# Design review: a minibinder against a DUF4397 domain-containing protein

The target was a DUF4397 domain-containing protein from Chlorobiales, or possibly one domain of it.

Target sequence: MTRLFLYQTIVFSLLGLSWAACGNGLEPDFRAESANARGRFRGTITFRNWPPPVPDSLQPDSLRELLFVVYRTPPSAALFLDPNNLADTIFLRRAFYRPTFQIDREIAAGTYQYVAVAQQFRGFVLDPNNWRPVGVFGGSPSNPTGAPMVIQPNQITTNVDIDVDFWRPLPFPR

Starting binder sequence: SRFVRDNRFLARLFMPQPSDIRREILESGDDSEEAREELRHNRAVYAELAAALAVLERMAAEERAARGE

Every structure and every change in binding described here was computed, and none was measured.

## Binder contacts with the target's P83 loop, F124 and R93

Once D6→L/A52→G was introduced, the starting design became a weaker binder in the prediction. In the binder's first helix, D6 had rested against target P83 and hydrogen-bonded to target N84, despite the like charge of target D82 nearby. In the second helix, A52 had touched target F124. Leucine removes the charge repulsion but also the side-chain hydrogen bond, while glycine gives up a methyl group and tends to loosen a helix. The variant could not be placed reliably on the target, and either mutation could have been responsible. The starting design remained the parent sequence, meaning the best so far and the basis for further mutations.

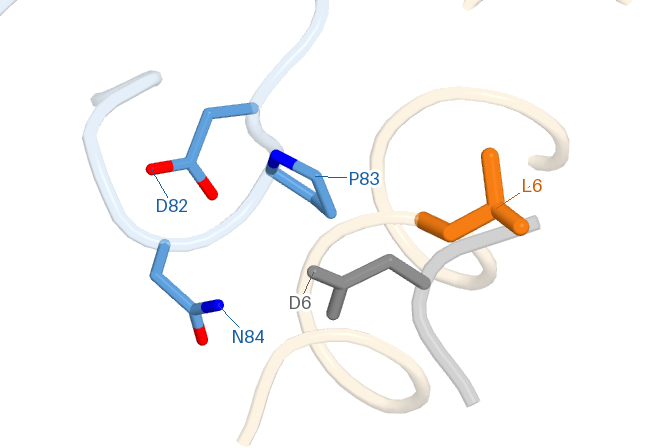
D6→L beside target D82, P83 and N84, with the old side chain in gray, the new one in orange and target residues in blue. Each close-up shows one of several predicted models, with close polar atoms joined by dashes; the discussion ignores those that don't recur across predictions.

Modelling D6→F/D20→E suggested poorer binding than the parent sequence. Binder D20 had made no lasting contact, and glutamate kept its charge, so suspicion fell mainly on position 6. A phenyl ring cannot replace aspartate's hydrogen bond to target N84 and may be too bulky beside that loop. This remained an inference, since the mutations came together and gave no dependable bound structure.

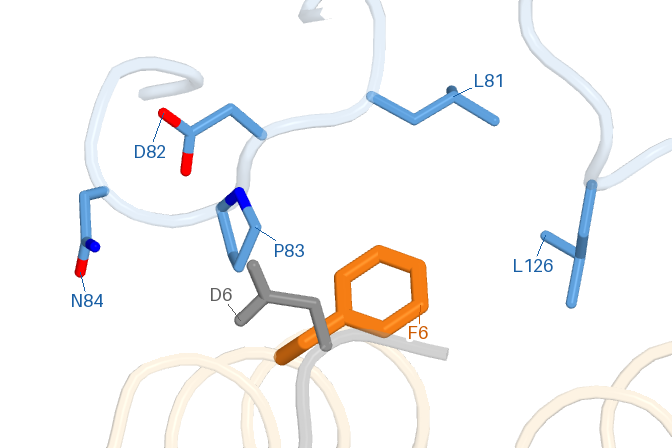
D6→F with target L81, D82, P83, N84 and L126.

Predicted binding under E48→A/L53→M was impaired. Both positions lay in the binder's second helix, where E48 had leaned on target F124 and L53 had no regular partner. Although glutamate is charged at its tip, its methylene groups can cover part of an aromatic ring, and alanine may have been too short to do so. The variant's position on the target was uncertain, and an effect of the methionine could not be excluded.

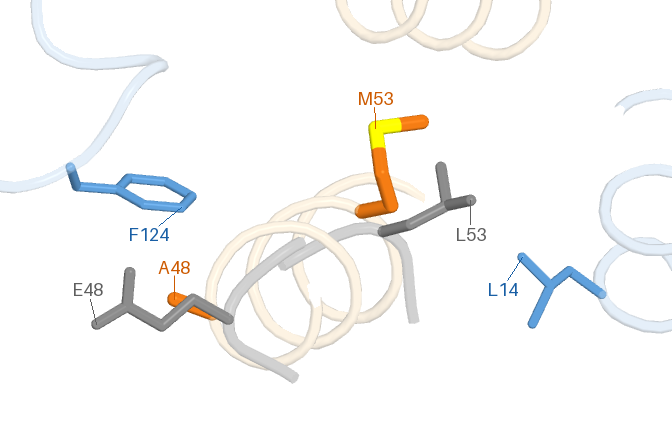
E48→A/L53→M with target L14 and F124.

Comparing E38→S/E57→K with the parent sequence gave the predicted advantage to the parent. Binder E38, in the second helix, had formed a salt bridge with target R93, whereas binder E57, further along, had held no stable contact. Serine has neither the charge nor the reach of glutamate, so losing that pairing was a plausible cause. The two mutations also made the binder more positive overall, and no trustworthy complex emerged to separate these explanations.

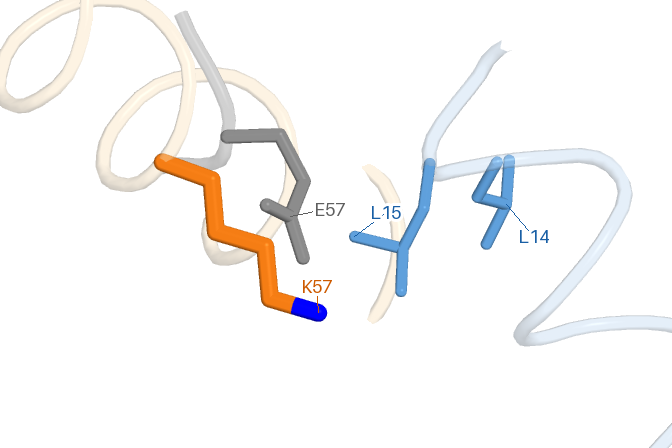
E57→K with target L14 and L15.

In a word, the prediction for L10→V/R12→V was worse. In the first helix, binder L10 had nestled against target L81 and P83, while binder R12 had not consistently reached the target. Valine is shorter than leucine and branches next to the backbone, which makes it less comfortable in a helix. Lost reach or a destabilized helix could each explain why the variant found no well-defined placement. The starting design was still the parent sequence.

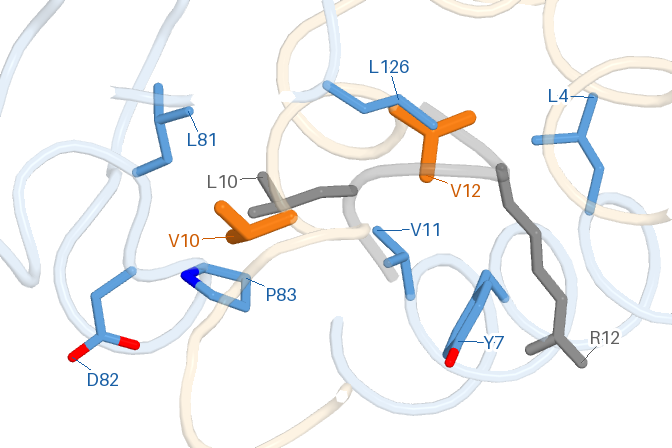
L10→V/R12→V with target residues including L81, P83 and L126.

## The binder's surface and the residues facing target R93

P16→R/A65→R, compared with the parent sequence, was predicted to enhance affinity. Neither binder position made a sustained target contact before or after mutation. The binder shifted, however, and its H41 gained a hydrogen bond and packing with target R93. Replacing a proline within the first helix may have let that helix settle differently, but the contacts did not establish a cause, and the second-helix change at position 65 was never tested separately. Both mutations were carried forward into the new parent sequence.

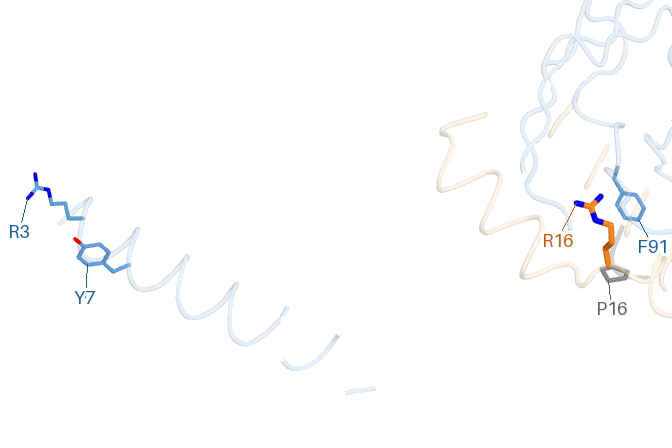
P16→R with target R3, Y7 and F91.

With E38→D introduced, the modelled binder became neither tighter nor weaker. In the new parent sequence, binder E38 lay against target R93, and the shorter aspartate formed a salt bridge with that same arginine. Either acid apparently suited this spot, and gaining the salt bridge brought no clear benefit. E38 was retained.

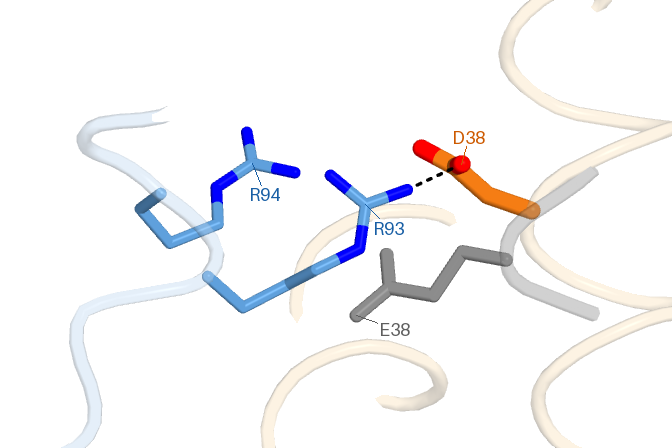
E38→D with target R93 and R94.

Evaluation of R2→H/H41→E pointed to poorer predicted binding. Binder R2, at the start of the first helix, had grazed target N84, and histidine lost that contact. At binder position 41, glutamate exchanged histidine's hydrogen bond and packing with target R93 for a salt bridge. The binder also moved, bringing its F9 against target W19. An exposed salt bridge competes with water and may not have repaid the loss of the histidine contacts, although the change at position 2 could also have mattered. Neither mutation was kept.

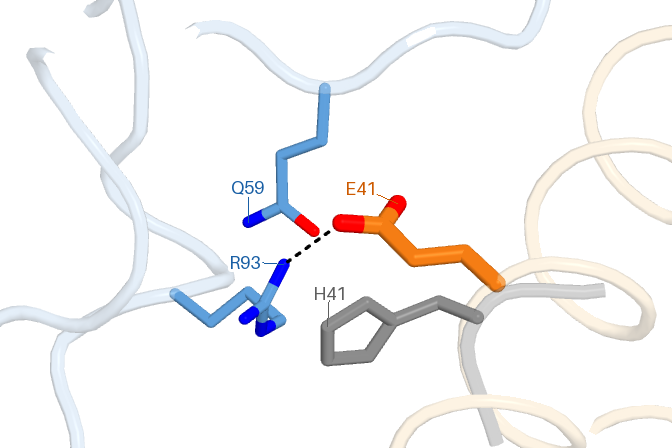
H41→E with target Q59 and R93.

Computed binding under R40→E was preserved. This second-helix position had no persistent target partner as either arginine or glutamate, which probably explained why a full charge reversal was tolerated right beside binder H41. The parent sequence stayed as it was.

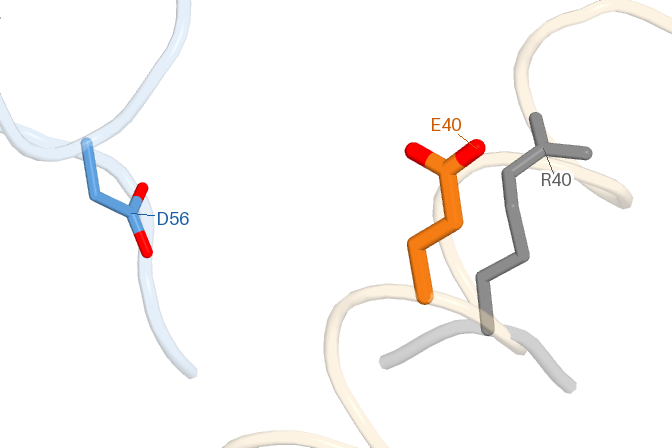
R40→E with target D56.

## The target's F124–L126 and L81–N84 loops

Setting E48→A/A52→L against the parent sequence gave a large predicted advantage to the parent. Binder E48 had only brushed target F124 in this parent, while binder A52 sat against the ring. The mutations shortened one side chain and enlarged the other, and the variant had no reliable binding orientation. Leucine may have crowded a close approach that left room only for a methyl group. E48→A had now appeared in two unfavorable designs, though never alone.

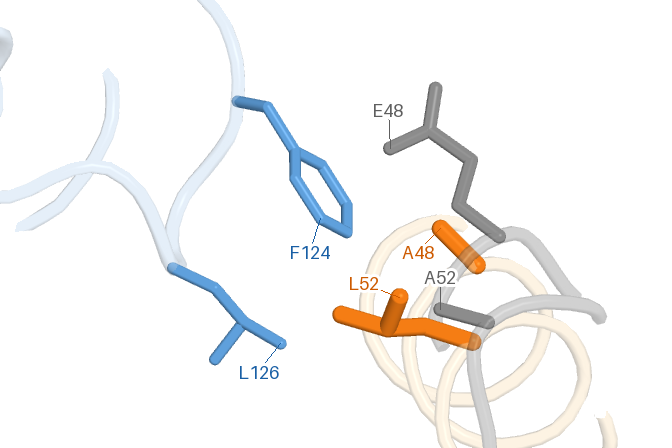
E48→A/A52→L with target F124 and L126.

The short verdict on D6→F/A11→M was far worse predicted binding. Binder D6 had still held its contacts with target P83 and N84, and binder A11 had lightly touched target L126. Two larger hydrophobic side chains could have obstructed the first helix's approach to these loops, besides removing the hydrogen bond to N84. No convincing complex was available to confirm this. Every design that replaced D6 with a hydrophobic residue had fared worse, but each carried a second mutation.

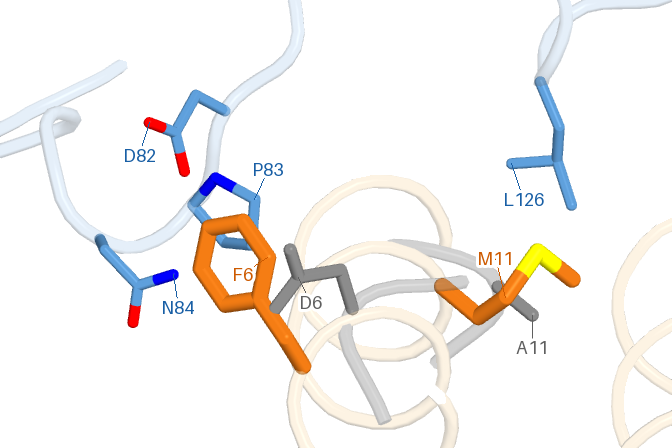
D6→F/A11→M with target D82, P83, N84 and L126.

Relative to the parent sequence, D30→E/A52→L was expected to reduce affinity. Binder D30 lay in the loop between the helices without a steady target contact, and its replacement was conservative. The likelier cause was again leucine at binder position 52, where alanine had fitted against target F124. The variant's placement was unresolved, but the result suggested that A52→L could be harmful even with E48 intact.

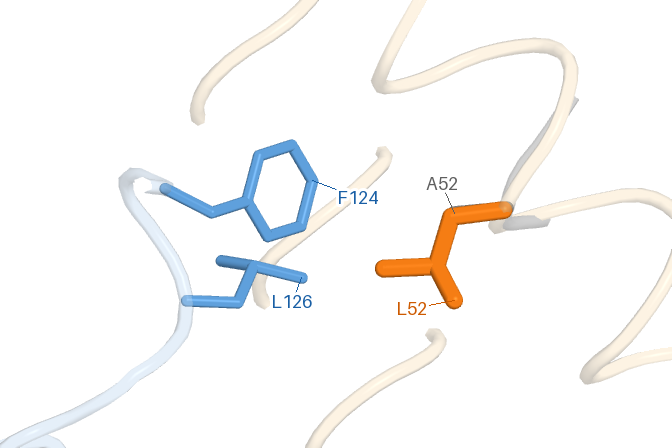
A52→L with target F124 and L126.

After L10→H/F14→Q was introduced, the design became a much weaker binder by prediction. Binder L10 had covered target L81 and P83. One helical turn away, binder F14 had reached into a hydrophobic cluster of target L67, F91, V125, L126 and W131. Polar side chains are costly to bury without hydrogen-bond partners, so the pair probably undermined the nonpolar center of the interface. No clear binding mode remained, and the share due to each mutation was unknown.

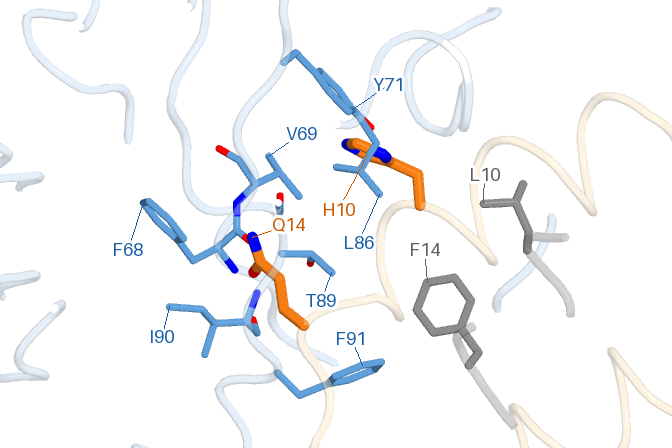
L10→H/F14→Q with target residues including T89, I90 and F91.

Calculations on R2→K suggested unchanged binding. Binder R2 had made only glancing contact with target N84, whereas lysine formed a salt bridge with target D82 as the binder shifted. A charge pair near a helix end, where the chain is often mobile and exposed to water, may be worth little. The parent sequence continued to carry only P16→R/A65→R.

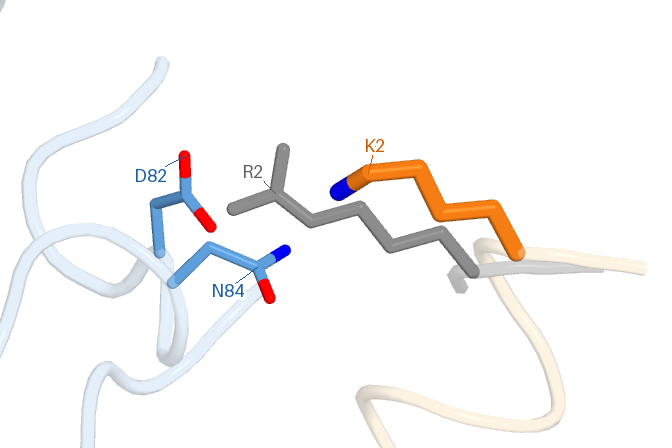
R2→K with target D82 and N84.

## The binder's first helix along target F91 and L81

Binding under L13→P was predicted to be severely impaired. Binder L13 had only skimmed target T89 and F91, so lost side-chain contact seemed too small an explanation. Proline lacks the backbone NH needed for helical hydrogen bonding, and here it sat directly before binder F14. It probably distorted the helix that presented L10 and F14, consistent with the lack of a well-determined complex. Leucine was retained.

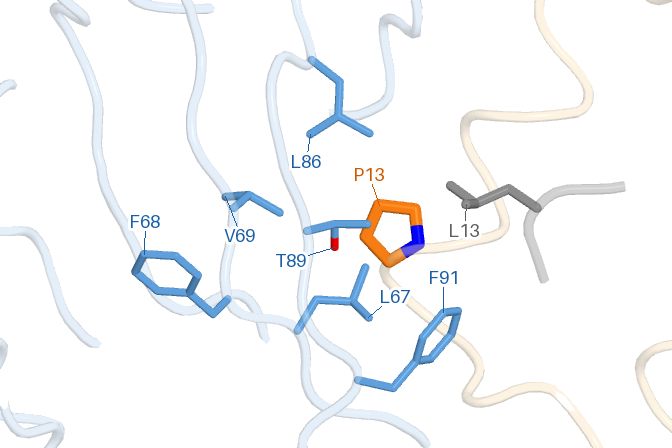
L13→P with target residues including L67, T89 and F91.

P18→F against the parent sequence gave a large predicted advantage to the variant. Binder P18 had made no stable contact, while phenylalanine packed against E65 and F91 in the target's strands. The binder shifted, its Q17 gained hydrogen bonds to the backbone of target T89 and F91, and its H41 exchanged a hydrogen bond to target R93 for one to target E65. Binder F14 lost its contacts with target L67 and W131.

Because this mutation stood alone, the gain could be assigned to it. The mechanism was less certain: the ring added aromatic packing, but removing a proline may also have regularized the helix and helped position Q17. The mutation was carried forward into the parent sequence.

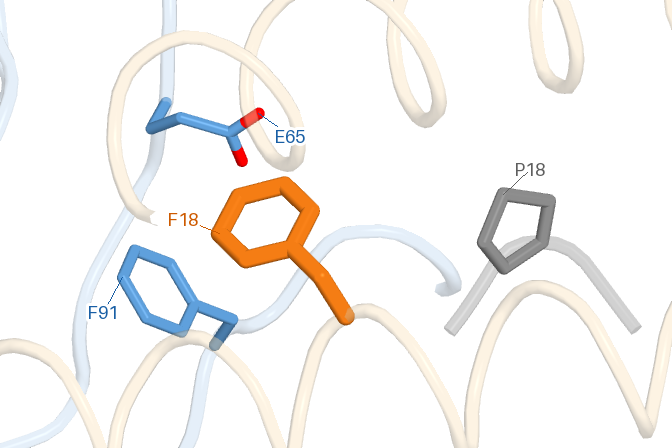
P18→F with target E65 and F91.

L10→E/R64→M, compared with this parent sequence, was predicted to reduce affinity sharply. Binder L10 had still rested on target L81 and P83, while binder R64, late in the second helix, had no regular contact. The variant could not be positioned with confidence. Forcing a carboxylate against a nonpolar patch was the likeliest cause, in keeping with the designs that put valine or histidine there, although none changed position 10 alone. Neither mutation was kept.

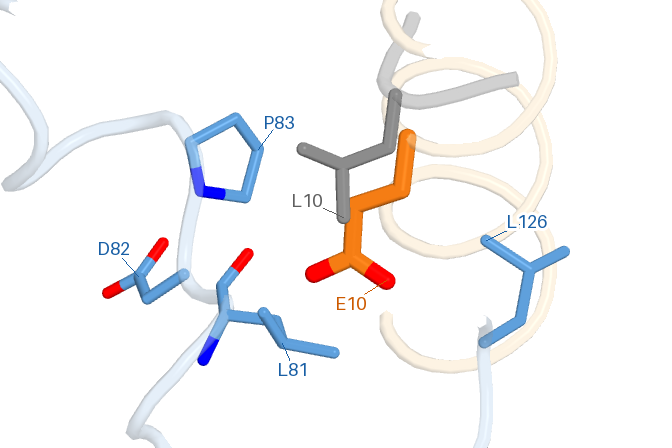
L10→E with target L81, D82, P83 and L126.

## The interface as a whole

The best design carried P16→R/P18→F/A65→R. It was predicted to bind far better than the starting design, and its interface was modelled with confidence.

Final binder sequence: SRFVRDNRFLARLFMRQFSDIRREILESGDDSEEAREELRHNRAVYAELAAALAVLERMAAEERRARGE

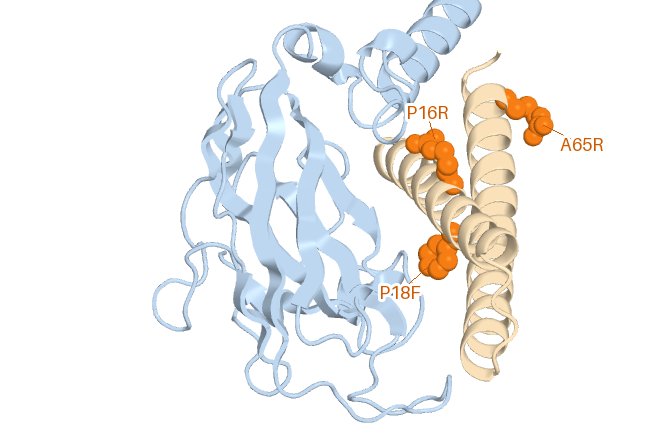
The final complex, with the target in pale blue, the binder in pale orange and the side chains of P16→R/P18→F/A65→R as orange spheres.

The predictions favored a hydrophobic face on the binder's first helix. Binder F9 met target P28 and P83, and binder L10 covered target L81 and P83. Binder F14 lay against target F91, V125 and L126, while binder F18, the clearest single gain, packed against target E65 and F91. On the second helix, binder E48, L49 and A52 gathered around target F124, with L49 also reaching target V125 and L126. Alanine appeared to be the preferred size at position 52, since designs with glycine or leucine fared worse, though always alongside another mutation.

Around that center, the favored design kept polar side chains with specific partners. Binder D6 hydrogen-bonded to target N84, binder Q17 to the backbone of target T89 and F91, and binder H41 to target E65. The binder's acids E24 and E38 paired with target R94 and R93, respectively. Aspartate at binder position 38, lysine at 2 and glutamate at 40 were tolerated, but no design that gained a salt bridge at a mutated position improved on its parent.

The predictions argued against proline in the first helix: both improvements removed one, and introducing one at position 13 was very costly. On the weaker evidence of paired mutations, they also disfavored polar or charged residues at binder positions 10 and 14, valine at 10, hydrophobic replacements for D6, glutamate at 41, and trimming E38 or E48 to a small neutral side chain.